# Shaping a minibinder for a Porphyromonas acyltransferase domain

The target was a phospholipid/glycerol acyltransferase domain-containing protein from Porphyromonas, possibly just one domain of it.

Target sequence: MNAPKNNIQGKVNLAGRLLQWLGWKPITTTHFEPRSVVCVAPHTSNLDFLIGYLYYKSLGTGITPRFLIKKEWFFFPFNLIFKALGGLPVDRKSGASSVEQAIEMLRKADQLHIAITPEGTRKARERWKTGFYRIAMEAGVPVQLAKIDYSKKEVGIFLTLPADNPNVDAAVLDIRKHYHSSMAKFPKNFVDL

Its site combined a hydrophobic face (including F49, F67, W73, F78 and F82) with a polar rim rich in basic residues (K70, R92, R122, R125, K129 and R134). The binder, 63 residues long, met it with two helices joined by an acidic loop.

Starting binder: QGDPGRLLAALMVRMMRVAQLAAEAFNDELDDDDDDEEEEEEMEEELMRQLFELMLEMEELLQ

Predicted complex (target, then binder):
Amino acid sequence: MNAPKNNIQGKVNLAGRLLQWLGWKPITTTHFEPRSVVCVAPHTSNLDFLIGYLYYKSLGTGITPRFLIKKEWFFFPFNLIFKALGGLPVDRKSGASSVEQAIEMLRKADQLHIAITPEGTRKARERWKTGFYRIAMEAGVPVQLAKIDYSKKEVGIFLTLPADNPNVDAAVLDIRKHYHSSMAKFPKNFVDL
Amino acid sequence: QGDPGRLLAALMVRMMRVAQLAAEAFNDELDDDDDDEEEEEEMEEELMRQLFELMLEMEELLQ
Repeated sequence: MNAPKNNIQGKVNLAGRLLQWLGWKPITTTHFEPRSVVCVAPHTSNLDFLIGYLYYKSLGTGITPRFLIKKEWFFFPFNLIFKALGGLPVDRKSGASSVEQAIEMLRKADQLHIAITPEGTRKARERWKTGFYRIAMEAGVPVQLAKIDYSKKEVGIFLTLPADNPNVDAAVLDIRKHYHSSMAKFPKNFVDL
Repeated sequence: QGDPGRLLAALMVRMMRVAQLAAEAFNDELDDDDDDEEEEEEMEEELMRQLFELMLEMEELLQ
């Protein structure tokens, strides 16, 4: 696929104009999968969700990145807000684990991107969470790597990887090598390998 | 009092922060390693505070 699709993404809609006004460039250098787990890093800023959300809206594809949320937070009136922003409620009291529920959502959907920040919080952490990779592997969907790069002001999905490595810890370390503290808004809160 | 446009903008920003906190709080549920339950509790307390502030801003906008 050629470069012209990348140039269309942000020029005609409000989200793209907002990104441009904020100085951000949406970058998509890999194909979009219909179903994927989207690994988002670095995650050190209160603004990261906003930038990522505007990126997806700027594409004009109609795909909203989804995020998992505990069902107990999904009550009126906040359920309307979370739903509008892409929230998917998970019932932790059901017989299936949260991971199993995420896998089943991906298996059943025709189109679903679940965005996960494997660093967890915006604080410095030496070890990434690995659940996103296990979800992708068991659901049979790829992992798509997204970056929020404050040094270049670039945001988007830059790599698609199959989630087929049973050595999950090694796979997550390989994914982590694509990210650097220089990309983070607060580099001290991102731990380089 | 004040500019309803600014209040709406502040409300929208808080909604995004609330969603970000909700996603962060849930991401710990996806990992079966020994994780710091105190950190999860801290994130949920912050989420509750942000939801309370969001409610107050919504009430102010509707007056």

All structures and outcomes here were computed, and none was confirmed by experiment. Each mutant was built on the running best, initially the starting binder, and compared with it. Replacements always refer to binder residues.

## The acidic loop and its flanks

E24->M + D33->Y gave a predicted loss. On the first helix, E24 had made a hydrogen bond to target H43 and a salt bridge to R122. Methionine lay against target H43 and T121 but could supply neither bond, a plausible cost, while Y33 only grazed target K129.

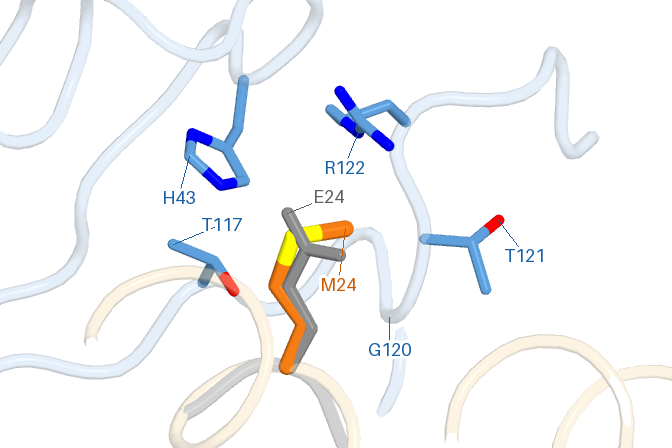
E24->M near target H43, T121 and R122, with the old side chain gray, the new one orange and target residues blue. In every panel, a dashed line is a polar contact in that particular model; a bond that most other predictions lack is treated as absent in the text.

D33->A + E42->L also ranked lower. Position 33 had no lasting target contact before or after, and leucine gave up only E42's faint touch on target K123. The contacts did little to explain the result.

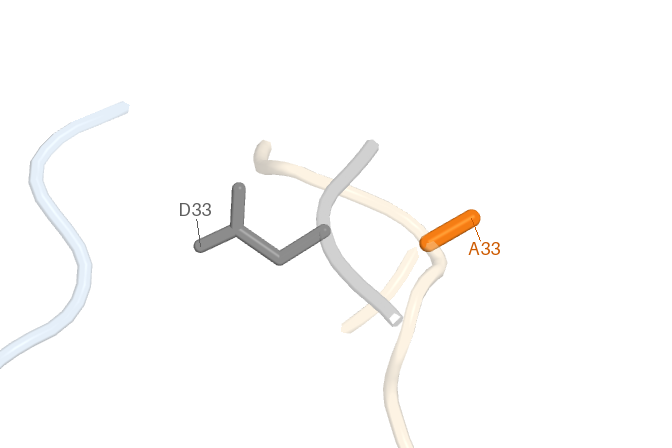
D33->A, with the old binder laid onto the new pose and no target residue close enough to draw.

With D32->N + D33->I came another predicted loss. Neither aspartate had held the target steadily, and of the new residues only N32 brushed target K129. Binder N27 lost its hydrogen bond to the target T117 backbone. Removing negative charge near the basic rim may also have mattered.

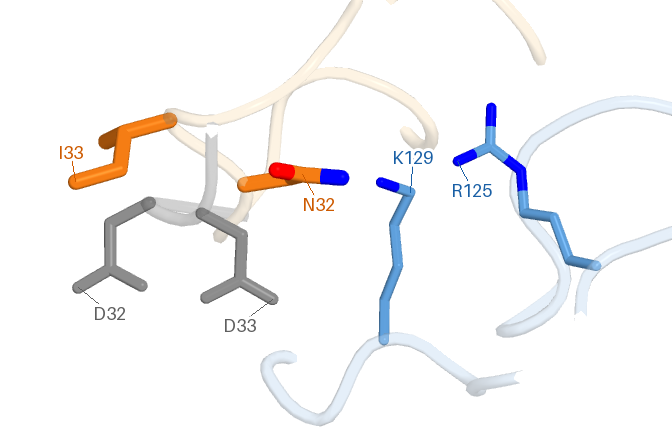
D32->N + D33->I near target R125 and K129, with the old binder laid onto the new pose.

## The two helices along the hydrophobic face

A19->S + E39->K ranked below the running best. Serine stayed among target F49 and F67, exchanging L85 for F82. On the second helix, lysine lost E39's hydrogen bond to target T121 and salt bridge to R125. A positive charge beside arginine was a likely liability, though it was not tested alone.

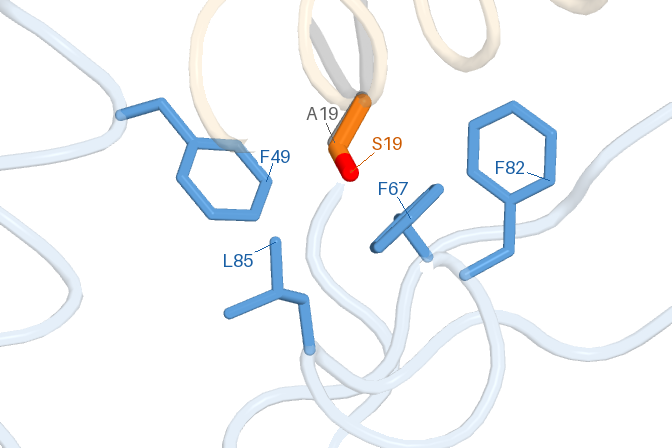
A19->S among target F49, F67, F82 and L85.

N27->I + L51->M produced a predicted gain and became the running best. Isoleucine traded hydrogen bonds with target T117 for packing against G120 and K129. The longer, flexible M51 kept target W73 and F78 and reached F75, while binder M55 and M58 joined the interface. Broader nonpolar contact may have helped at either position.

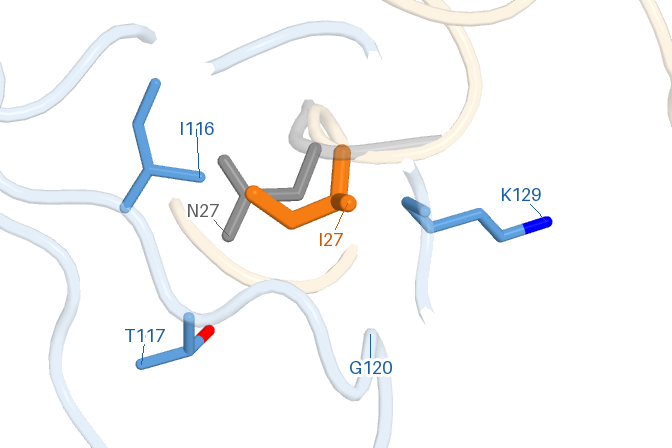
N27->I beside target I116, T117, G120 and K129.

A22->Y + E44->F ranked far lower. The complex could not be modelled reliably, leaving only the old contacts as clues. Small A22 had fitted against target I69 and F82, where tyrosine may have lacked room, and phenylalanine could not reproduce E44's salt bridge to target K70.

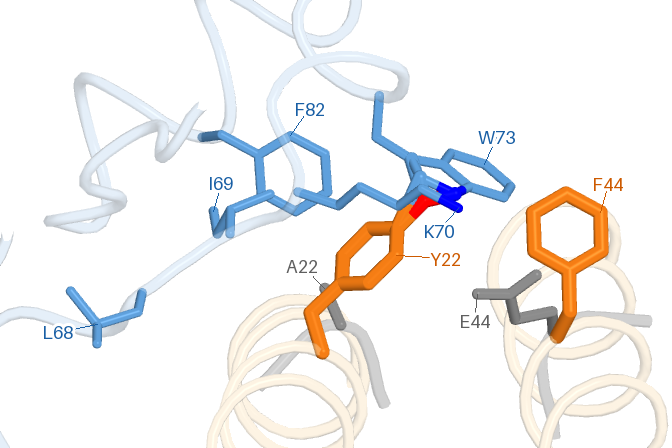
A22->Y + E44->F with target I69, K70, W73 and F82.

For E40->D + M51->F, the predicted loss was large. The shorter aspartate no longer reached target K70, and binder E29 lost its bridge to that lysine too. F51 kept target W73 and F78 but swapped F75 for F82, and binder M48 left W73. The rigid ring may have disturbed the packing there.

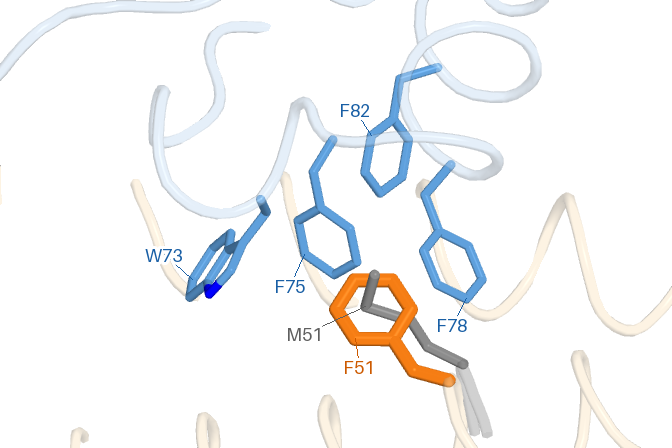
M51->F among target W73, F75, F78 and F82.

L47->E + M58->L fell far down the ranking, and no trustworthy pose emerged. Binder L47 had rested on target W73, and M58 on target I81. Placing a carboxylate where leucine had covered an aromatic ring seemed the harsher change, but the effects could not be separated.

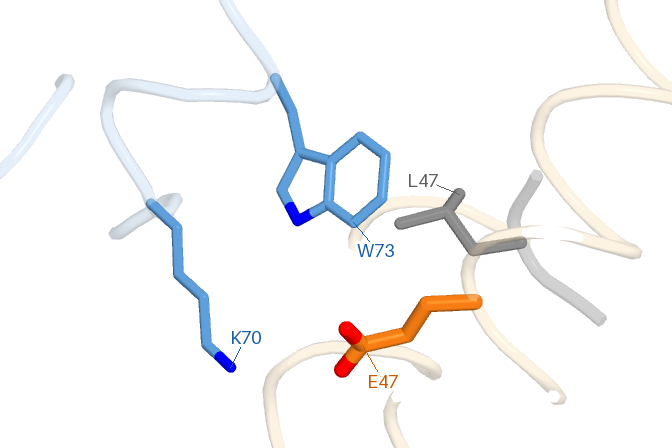
L47->E near target K70 and W73, with the mutant laid onto the earlier design's pose.

A23->V + L54->Q brought a predicted loss. Valine touched target F67 just as alanine had, whereas glutamine gave up L54's contact with target F78. A polar amide probably suited that aromatic patch poorly, and valine's weaker preference for helices may have added to the cost.

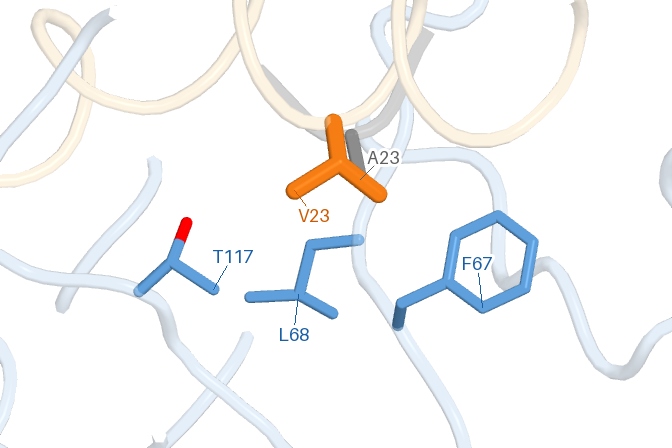
A23->V beside target F67, L68 and T117.

## The first helix, from the F49 patch to the rim

M16->F + L30->M left the ranking essentially unchanged and was not kept. Phenylalanine took over methionine's contacts with target F49, L50, Y53 and L85. M30 retained target V99, I116 and I135, dropped L68 and S98, and added G131. Both replacements may have been neutral, or they may have cancelled out.

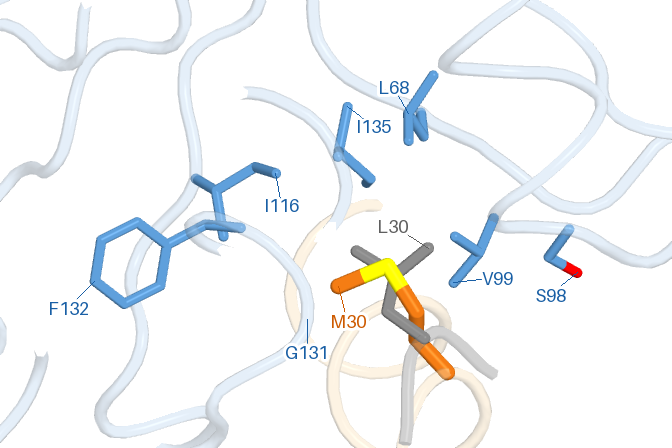
L30->M among target L68, S98, V99, I116, G131 and I135.

M16->F + D28->M ranked higher and became the running best. F16 again occupied the same hydrophobic patch. M28 exchanged a salt bridge with target K129 for a backbone hydrogen bond to it and packing on G120, and binder I27 now reached target I116 and T117. The contrast with the preceding mutant pointed toward M28, although F16 could have contributed a benefit that M30 had masked.

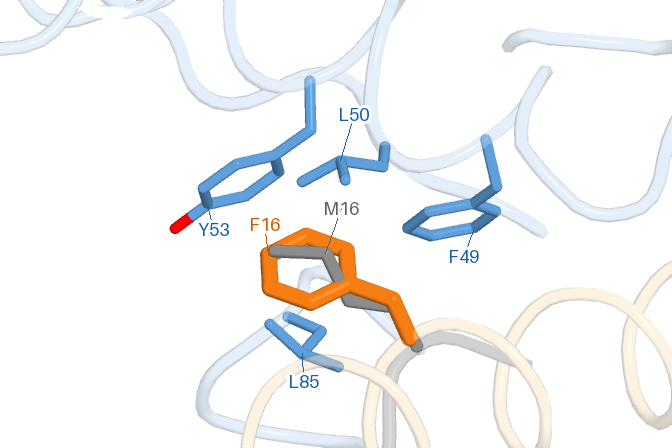
M16->F against target F49, L50, Y53 and L85.

F16->M + Q20->L resulted in a predicted loss. The restored methionine touched target F49 and L50 but missed Y53 and L85. Leucine kept Q20's packing neighbours and added target R122, yet could not hydrogen-bond to the backbone of target S45 and F49. Either sacrifice could have been responsible.

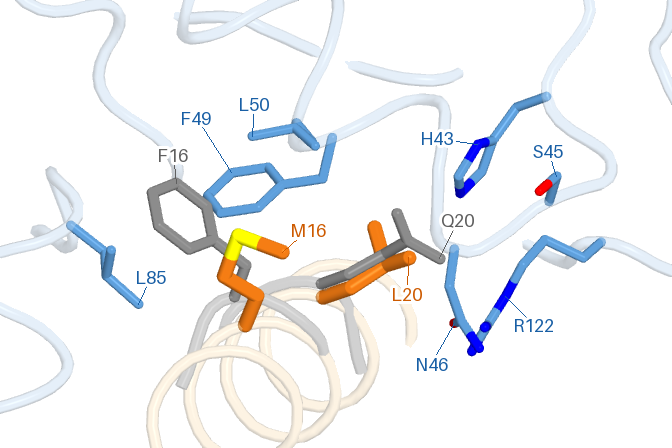
F16->M + Q20->L near target H43, S45, N46, F49, L50 and L85.

Q20->Y + M51->V suffered a large predicted loss, with the binder's placement left uncertain. Tyrosine may have been too bulky for glutamine's niche beside target H43, N46 and F49. Short, branched valine seemed unlikely to span target W73, F75 and F78 as methionine had.

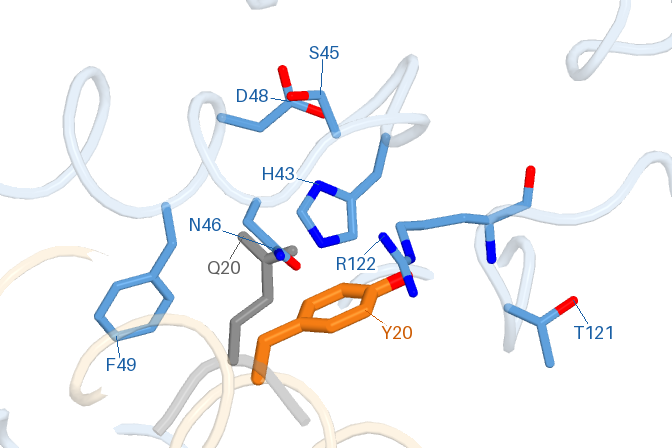
Q20->Y near target H43, S45, N46 and F49.

## The F67 to K70 strand and its neighbours

A19->L + F26->Q ranked lower. Leucine kept target F49, F67 and L85 but lost F82. Q26 preserved packing on target L68, I69 and V90 and added hydrogen bonds to S98 and the K70 backbone. Binder E24 and M28 also lost contacts, suggesting a small shift of the helix, but the cause was unclear.

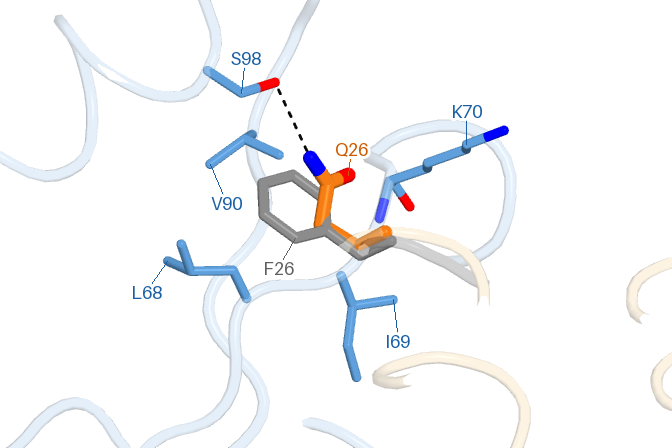
F26->Q beside target L68, I69, K70, V90 and S98.

A19->E + E29->D made no clear difference to the ranking and was set aside. Glutamate kept all of alanine's hydrophobic neighbours, while the shorter D29 held its salt bridge to target R92 and lost the one to K70. The contacts did not explain why a charge was tolerated at 19, but position 19 evidently did not demand a small residue.

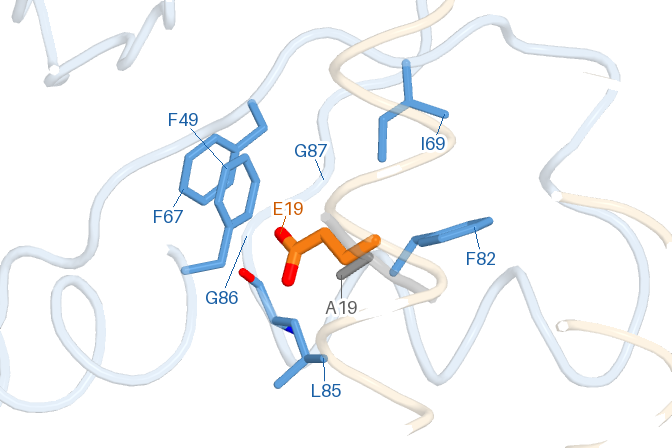
A19->E among target F49, F67, F82 and L85.

A23->N + F26->Q yielded a predicted gain and took over as the running best. Asparagine stayed against target F67 and added a hydrogen bond to the L68 backbone, which neither alanine nor valine could offer. Q26 still packed on target L68, I69 and V90 while hydrogen-bonding to R92 and S98. These amides appeared to suit the strand's mixed polar and nonpolar surface. Since Q26 had also featured in a lower-ranked mutant, its own contribution remained uncertain.

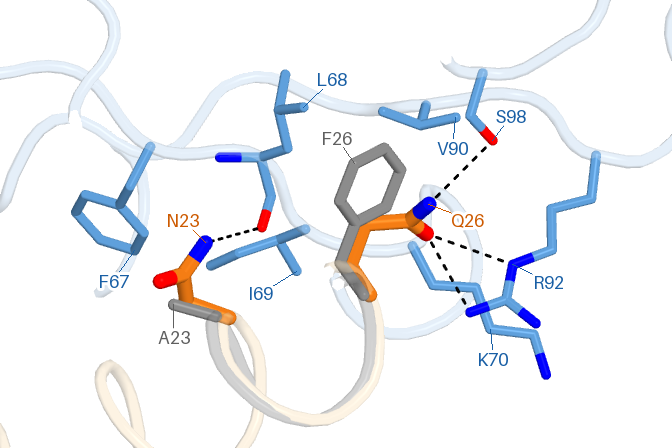
A23->N + F26->Q beside target F67, L68, I69, V90, R92 and S98.

M15->S + E44->D ranked far below the running best and gave no dependable model of the complex. Serine removed the nonpolar chain that had touched target I81. Aspartate kept E44's charge but may have been too short to bridge to target K70 while lying on W73.

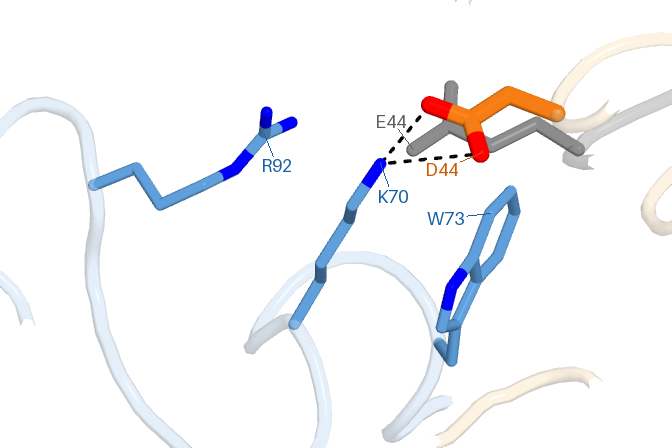
E44->D near target K70, W73 and R92.

## The interface as a whole

The overall best carried M16->F + A23->N + F26->Q + N27->I + D28->M + L51->M. It ranked far higher than the starting binder, and its interface was predicted with confidence.

Final binder: QGDPGRLLAALMVRMFRVAQLANEAQIMELDDDDDDEEEEEEMEEELMRQMFELMLEMEELLQ

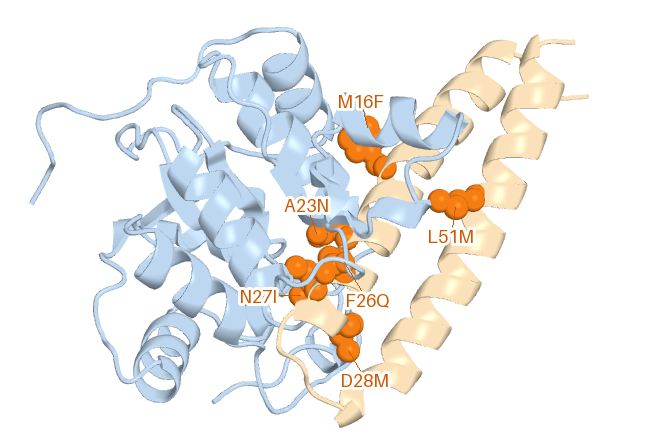
The final complex, with the target pale blue, the binder pale orange and side chains that differ from the start as orange spheres.

Because replacements came in pairs, the lessons for single positions remained inferences. The predictions favored nonpolar cover on the hydrophobic face: binder F16 at target F49 and Y53, M15 at I81, a small residue at 22, and L47, M51 and L54 over target W73 and F78. Binder I27 and M28 suited the surface around target I116, G120 and K129.

Where target backbone was accessible, the predictions favored amides that could both pack and hydrogen-bond, namely binder Q20 and N23, with Q26 alongside reaching target R92 and S98. The basic rim called for acids, notably binder E24 at target R122, E39 at R125 and E44 at K70.

The changes to avoid, on this computed evidence, were aromatic rings at binder positions 20, 22, 44 or 51, valine at 51, polar residues at 15, 47 or 54, shorter acids at 40 or 44, and loss of negative charge at 24, 39 or the loop's position 33.